# Mutating a nanobody against a GntR family regulator

The target is a GntR family transcriptional regulator from a Cloacimonadota bacterium, possibly just one domain of it. The site is mostly helical, with adjoining loops, and mixes hydrophobic, polar and charged side chains.

Target sequence: MKFNDNIPIYLQIKEEIENAIITSSLKEEEAIPSIRTLAQQYRLNPQTVSNAISELLNQGVLFKKRGIGMFVEKGAQTRLTKAKRKKFLEIDLQACIEKSKSLGLTKTELIKTIEANYPVGGE

Starting nanobody sequence: QVQLVESGGGLVQAGDSLRLSCAASGRGINHADMGWFRQAPGKERERVASITSIGGIIDYADSVKGRFTISRDNAKRTLYLQMNTLKPEDTAVYYCAADFLGVREYWGQGTQVTVSS

All structures and outcomes here are model predictions rather than experimental findings. Numbering is sequential along each chain and follows no antibody scheme.

At the start, the nanobody's first binding loop, CDR1, reaches target Glu16, Asn19, Thr23, Gln41 and Tyr42. CDR2 lies around target Tyr42 and Arg43, while CDR3 meets a patch that includes target Ile17, Ser25, Leu26 and Pro33. Each round mutates the best nanobody so far, called the template, and is judged against it. Only improvements are carried forward.

## Round 1

Phenylalanine in place of His31 in CDR1, with serine in place of Thr52 in CDR2, is predicted to diminish binding sharply. In the template, His31 hydrogen-bonds to target Glu16 and Asn19, and Thr52 rests on target Tyr42. Phenylalanine cannot make those bonds, a plausible cause, but the variant has no reliable pose and neither mutation is tested alone.

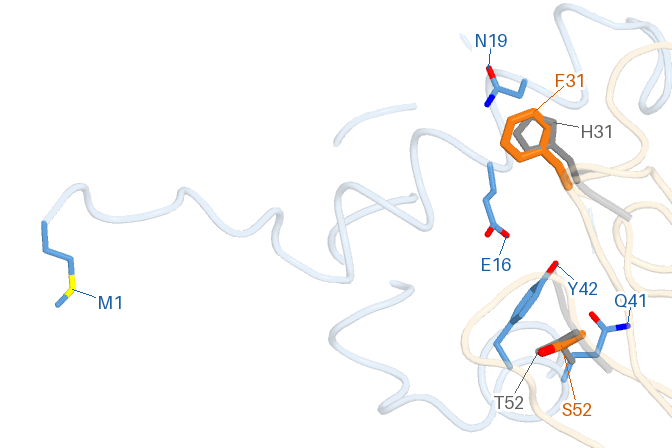
Phenylalanine in place of His31 and serine in place of Thr52, with old side chains gray, new ones orange, and target residues including Glu16, Asn19 and Tyr42 blue. These views use one predicted model apiece and draw its polar contacts as dashes; the text goes by what most predictions agree on, which may be fewer bonds.

## Round 2

With leucine in place of Gly28 in CDR1, computed binding goes far down. The glycine only grazes target Thr23, and the variant cannot be placed with confidence, so the contacts offer no explanation.

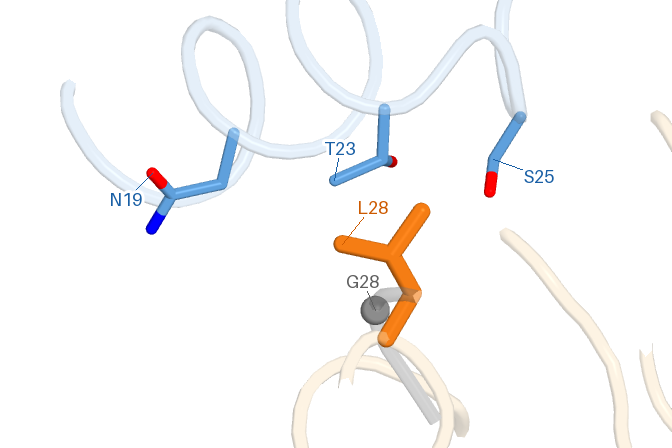
Leucine in place of Gly28, overlaid on the template's pose, with target Asn19, Thr23 and Ser25.

## Round 3

Leucine goes in place of Ile57 in CDR2 and asparagine in place of Asp99 in CDR3, and predicted affinity increases. Leu57 lies against target Tyr42 and Arg43, as isoleucine does. Asp99 brushes target Gln41, whereas Asn99 has no lasting partner. A better-fitting shape or the removal of a negative charge could be responsible. Both mutations enter the template.

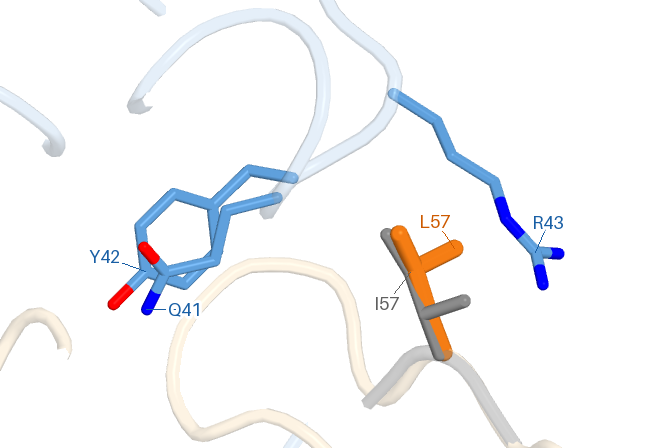
Leucine in place of Ile57, with target Gln41, Tyr42 and Arg43.

## Round 4

Threonine in place of Gly102 in CDR3 is predicted to diminish binding. Threonine presses on target Gln41, which glycine scarcely reaches, but binder Arg104 loses its packing against target Ser25. The new contact may come at the price of shifting the loop.

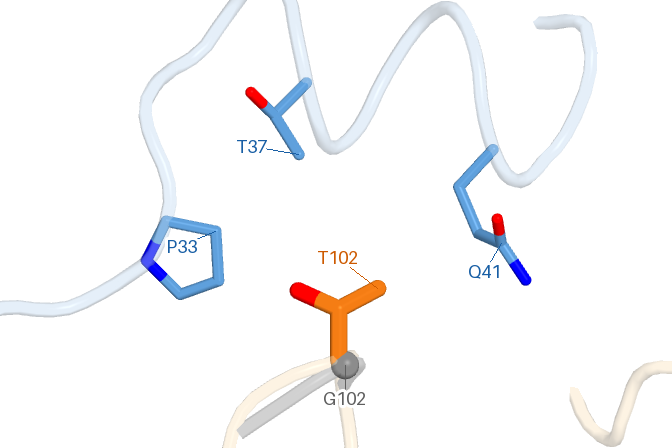
Threonine in place of Gly102, with target Pro33, Thr37 and Gln41.

## Round 5

With arginine in place of Gly55 in CDR2, computed binding goes up. Glycine merely skims target Phe3, while arginine hydrogen-bonds to the backbone of target Tyr42 and Arg43 and leans on Leu44. Its long side chain ends in donors well suited to backbone carbonyls, which probably explains the gain. Arg55 joins the template.

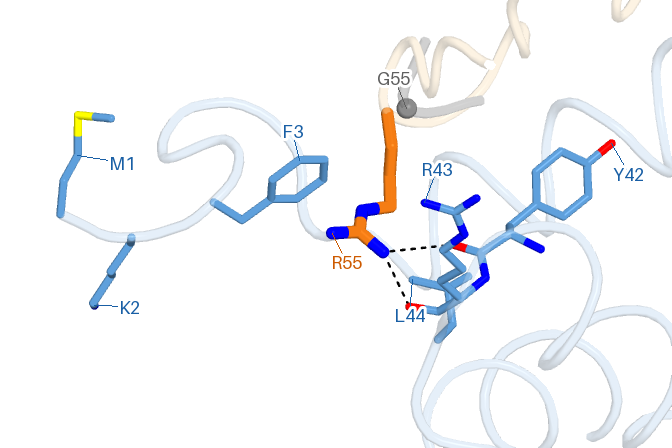
Arginine in place of Gly55, with target Phe3, Tyr42, Arg43 and Leu44.

## Round 6

This round puts arginine in place of His31 and valine in place of Thr52, and predicted affinity decreases. Arg31 forms a salt bridge with target Glu16 and still touches Asn19, but lacks histidine's hydrogen bond to Asn19. Val52 keeps threonine's contact with target Tyr42. Either mutation could be responsible, and a new charge pair evidently guarantees nothing.

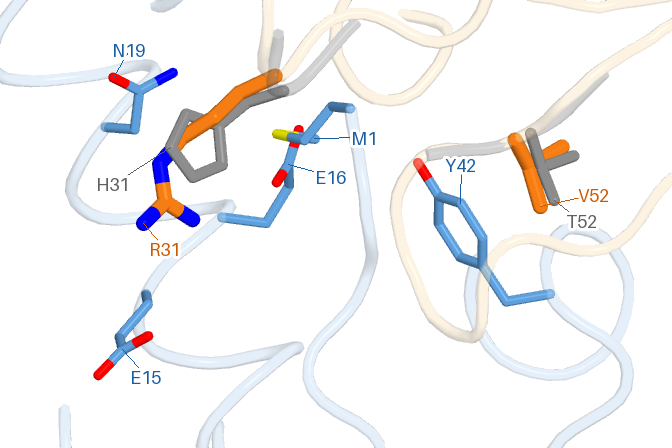
Arginine in place of His31 and valine in place of Thr52, with target Glu16, Asn19 and Tyr42.

## Round 7

Asparagine in place of Arg55, together with aspartate in place of Leu101 in CDR3, sends computed binding steeply down. No trustworthy pose emerges. Leu101 normally sits against target Glu16 and Ile17, so aspartate would bring a negative charge beside an acid and a hydrophobic side chain. Asparagine may also be too short to make arginine's backbone bonds.

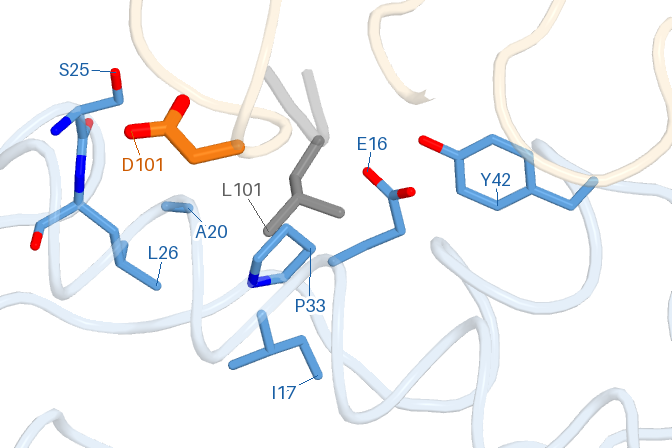
Aspartate in place of Leu101, overlaid on the template's pose, with target Glu16, Ile17 and Ala20.

## Round 8

Leucine in place of Gly28, now on the updated template, leaves predicted affinity about the same. Leucine covers target Asn19, Ile22 and Thr23, well beyond glycine's reach, while binder Arg55 slips off target Leu44. Gains and losses may cancel, and the mutation is not kept. The contrast with round 2 shows how much a mutation's effect can depend on the surrounding sequence.

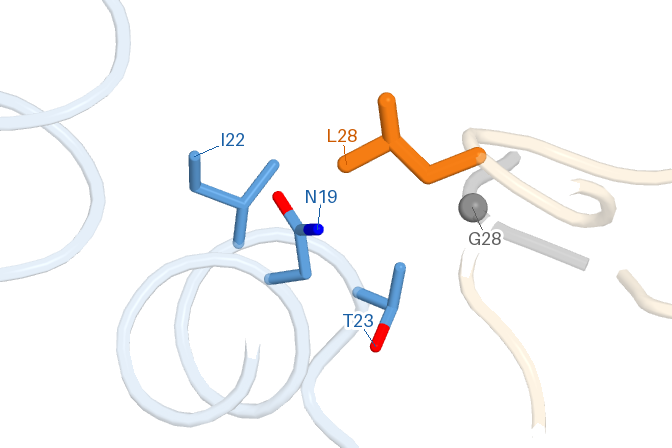
Leucine in place of Gly28, with target Asn19, Ile22 and Thr23.

## Round 9

With asparagine in place of His31, computed binding is essentially unchanged. Asn31 stays against target Glu16 and Asn19 without histidine's hydrogen bonds. Those bonds therefore seem dispensable, and a compact polar side chain may matter more. The template retains histidine.

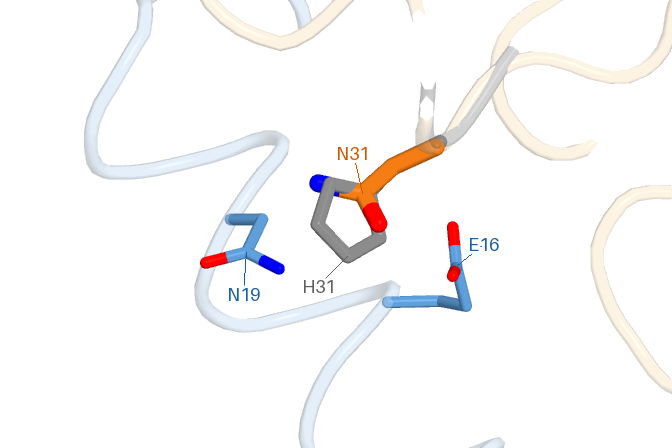
Asparagine in place of His31, with target Glu16 and Asn19.

## Round 10

Isoleucine in place of Leu57 and leucine in place of Gly102 make little difference to predicted affinity. Position 57 still meets target Tyr42 and Arg43, and Leu102 makes fuller contact with target Gln41 than glycine does. Position 102 can thus hold a side chain in this setting, so size alone seems not to explain round 4. Neither mutation is kept.

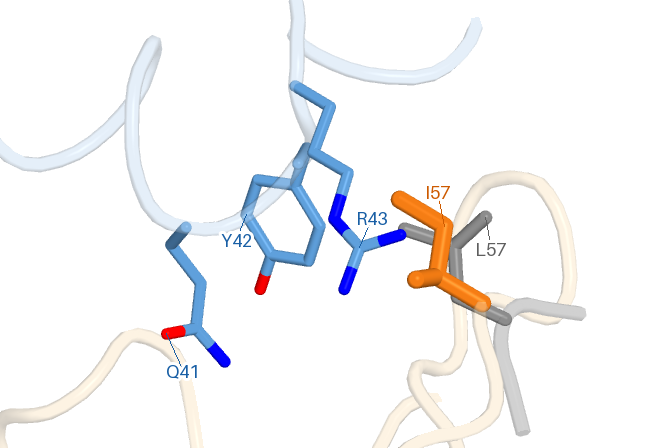
Isoleucine in place of Leu57, with target Gln41, Tyr42 and Arg43.

## Round 11

Glutamate in place of Asp33 in CDR1, paired with phenylalanine in place of Gly102, is predicted to diminish binding greatly. The variant's placement is uncertain. Asp33 hydrogen-bonds to target Gln41 and Tyr42, and a longer acid might overshoot them. A rigid ring might also fit poorly where glycine sits beside Gln41.

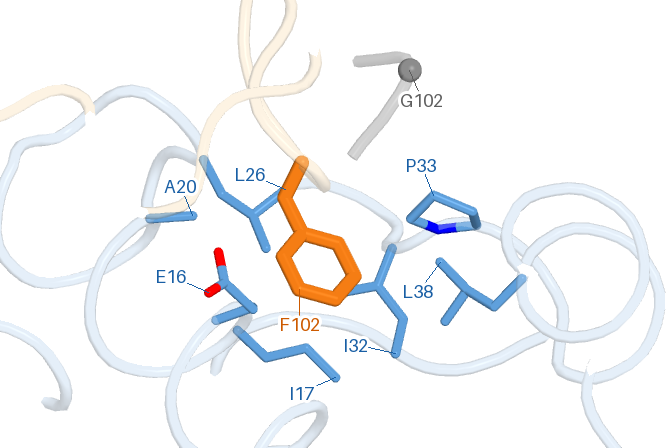
Phenylalanine in place of Gly102, overlaid on the template's pose, with target Ile17, Leu26, Pro33 and Leu38.

## Round 12

With leucine in place of His31 and glutamate in place of Phe100 in CDR3, predicted affinity decreases sharply. There is no dependable pose to inspect. The pair removes a polar partner for target Glu16 and Asn19 and swaps the ring against target Ser25 for a charge. Either could be costly.

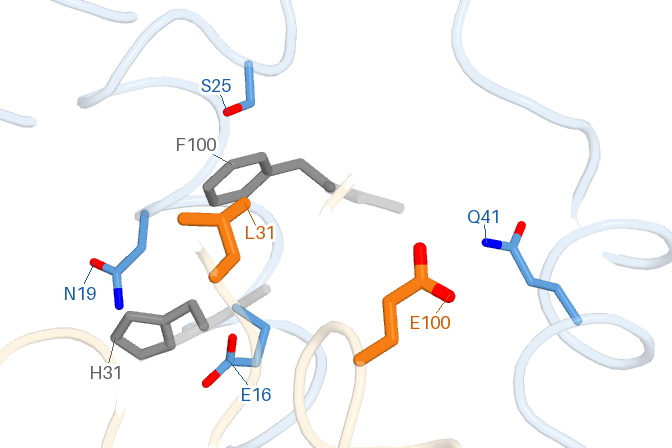
Leucine in place of His31 and glutamate in place of Phe100, with target Glu16, Asn19 and Ser25.

## Round 13

Glycine returns in place of Arg55, alongside phenylalanine in place of Leu57, and computed binding goes down. Phe57 keeps leucine's contacts with target Tyr42 and Arg43 and adds Phe3. Gly55, however, only grazes target Lys2 and Phe3. Losing arginine's backbone bonds probably outweighs the added packing, in line with round 5.

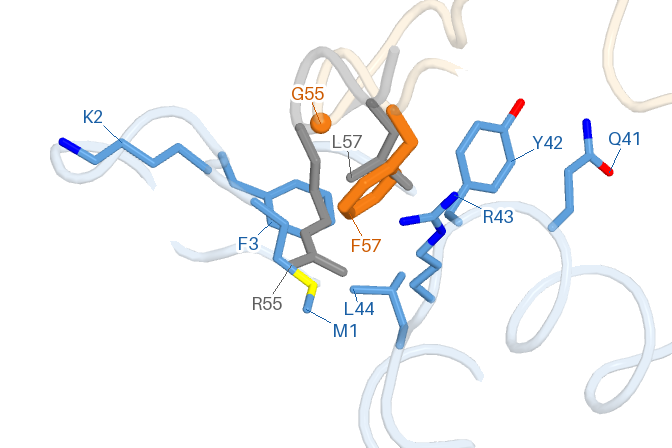
Phenylalanine in place of Leu57 and glycine in place of Arg55, with target Phe3, Tyr42, Arg43 and Leu44.

## Round 14

Glycine in place of Asp33 and tyrosine in place of Leu57 are predicted to diminish binding. Gly33 gives up the hydrogen bonds to target Gln41 and Tyr42, and Tyr57 touches target Arg43 but no longer Tyr42. Binder Thr52 also leaves that tyrosine, and Arg55 loses its backbone bonds. Together the mutations appear to loosen the whole grip around target Tyr42.

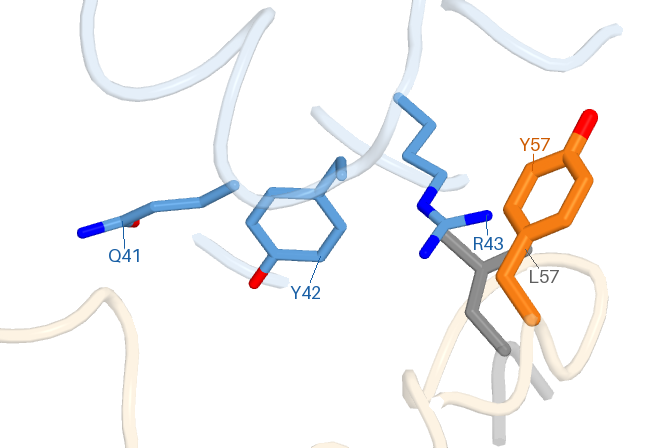
Tyrosine in place of Leu57, with target Gln41, Tyr42 and Arg43.

## Round 15

With proline in place of Gly102, computed binding goes far down, and no convincing pose remains. Glycine hardly touches target Gln41, so lost contact is an unlikely cause. Proline's ring restricts the backbone and may prevent CDR3 from taking its bound shape.

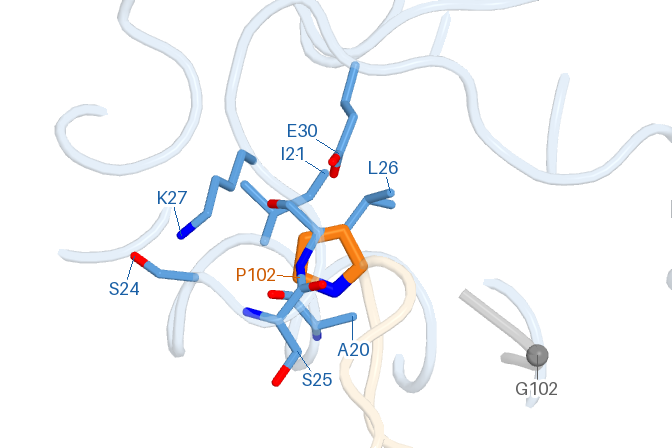
Proline in place of Gly102, overlaid on the template's pose, with target Ala20, Ser25 and Leu26.

## Round 16

Leucine in place of Gly28, combined with asparagine in place of Asp33, is predicted to boost binding. Leu28 again spreads over target Asn19, Ile22 and Thr23. Asn33 keeps the hydrogen bond to target Tyr42 but drops the one to Gln41, and binder Phe100 gains packing against target Ala20 and Thr23.

Leu28 alone is neutral on this same template in round 8, which points to Asn33, either by itself or in cooperation with the leucine. A neutral amide may be easier to bury than a charged carboxylate. Both mutations pass into the template.

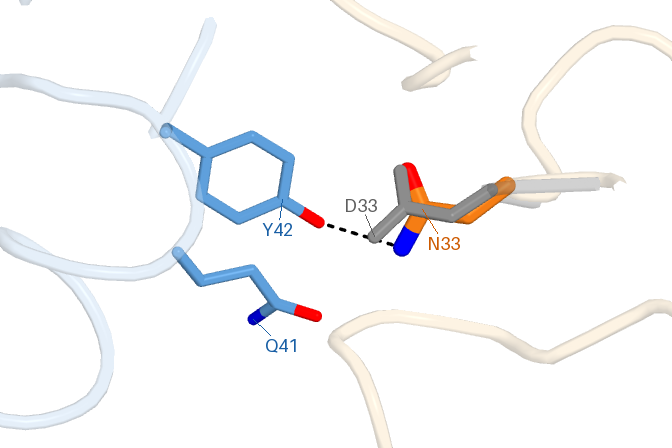
Asparagine in place of Asp33, with target Gln41 and Tyr42.

## Round 17

Glycine goes in place of Asn99 and phenylalanine in place of Leu101, and predicted affinity decreases greatly. Neither residue at 99 has a steady target contact. Leu101 nestles among target Glu16, Ile17, Ala20, Pro33 and Leu38, with its backbone hydrogen-bonded to Gln41. Phe101 gains target Leu26 but loses Ala20 and that bond, while binder His31 parts from target Asn19. The ring may be too bulky, or Gly99 may make the loop too flexible.

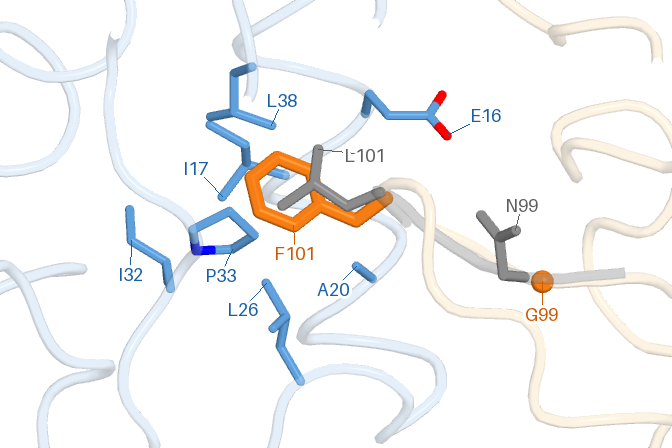
Phenylalanine in place of Leu101 and glycine in place of Asn99, with target Ile17, Ala20, Leu26, Pro33 and Leu38.

## Round 18

Phenylalanine in place of Leu28, with leucine in place of Ser53 in CDR2, drives computed binding far down. Phe28 touches the same target residues as Leu28. Leu53 rests against target Glu16 but cannot donate serine's hydrogen bond, possibly leaving that acid covered without a partner. Binder His31 also loses target Asn19, and Leu101 loses its bond to target Gln41.

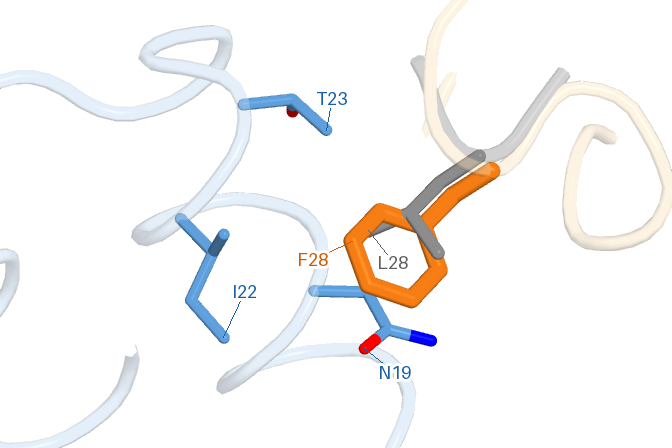
Phenylalanine in place of Leu28, with target Asn19, Ile22 and Thr23.

## Round 19

Leucine in place of Ser53, this time with phenylalanine in place of Asn99, is predicted to diminish binding severely. Position 99 still makes no lasting contact. The bonds from position 53 to target Glu16 and from Leu101 to target Gln41 vanish again, and binder Phe100 leaves target Ala20 and Thr23. Leu53 is the shared suspect in this round and the previous one, though it is never tested alone.

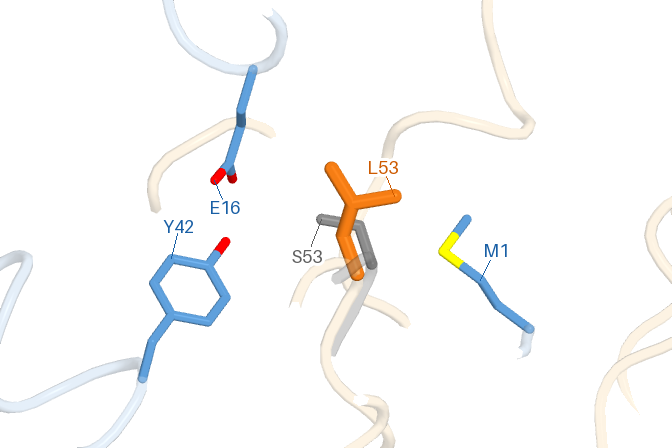
Leucine in place of Ser53, with target Met1, Glu16 and Tyr42.

## The best design

The template from round 16 is the overall best, with predicted affinity far above that of the start and a confidently modelled interface. Its new residues are Leu28, Asn33, Arg55, Leu57 and Asn99.

Final nanobody sequence: QVQLVESGGGLVQAGDSLRLSCAASGRLINHANMGWFRQAPGKERERVASITSIRGLIDYADSVKGRFTISRDNAKRTLYLQMNTLKPEDTAVYYCAANFLGVREYWGQGTQVTVSS

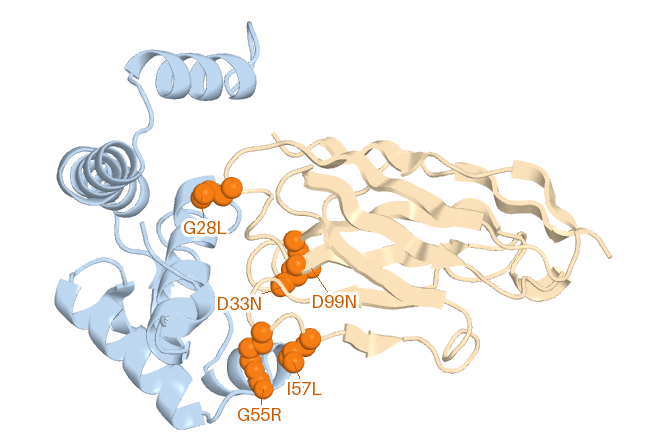
The whole final complex, with the target pale blue, the binder pale orange and side chains that differ from the start as orange spheres.

## What this target wants from a binder

The predictions favor a binder that surrounds target Tyr42. Binder Asn33 offers it a short, neutral hydrogen-bonding group, while Thr52, Ile54 and an aliphatic residue at 57 pack against it. Arg55, which reaches the backbone of target Tyr42 and Arg43, is the only mutation predicted to boost binding when made alone.

Along the helix bearing target Glu16 and Asn19, the favored partners are compact and polar: serine at binder position 53 and histidine or asparagine at 31. Leu28 covers target Ile22 and Thr23, but is part of an improvement only alongside Asn33. In CDR3, the predictions favor Phe100 against target Ala20, Thr23 and Ser25, Leu101 in the hydrophobic patch around target Ile17 and Leu38, and Val103 beside target Leu26 and Pro33. Nothing tried improves on glycine at 102.

The clearest things to avoid are proline and threonine at 102. Paired mutations also argue, less directly, against large hydrophobic residues at 31 or 53, acids at 100 or 101, aromatic rings at 57 or 101, and lengthening or removing the side chain at 33. Extra contacts often bring no predicted gain, so each should be weighed against what it displaces elsewhere.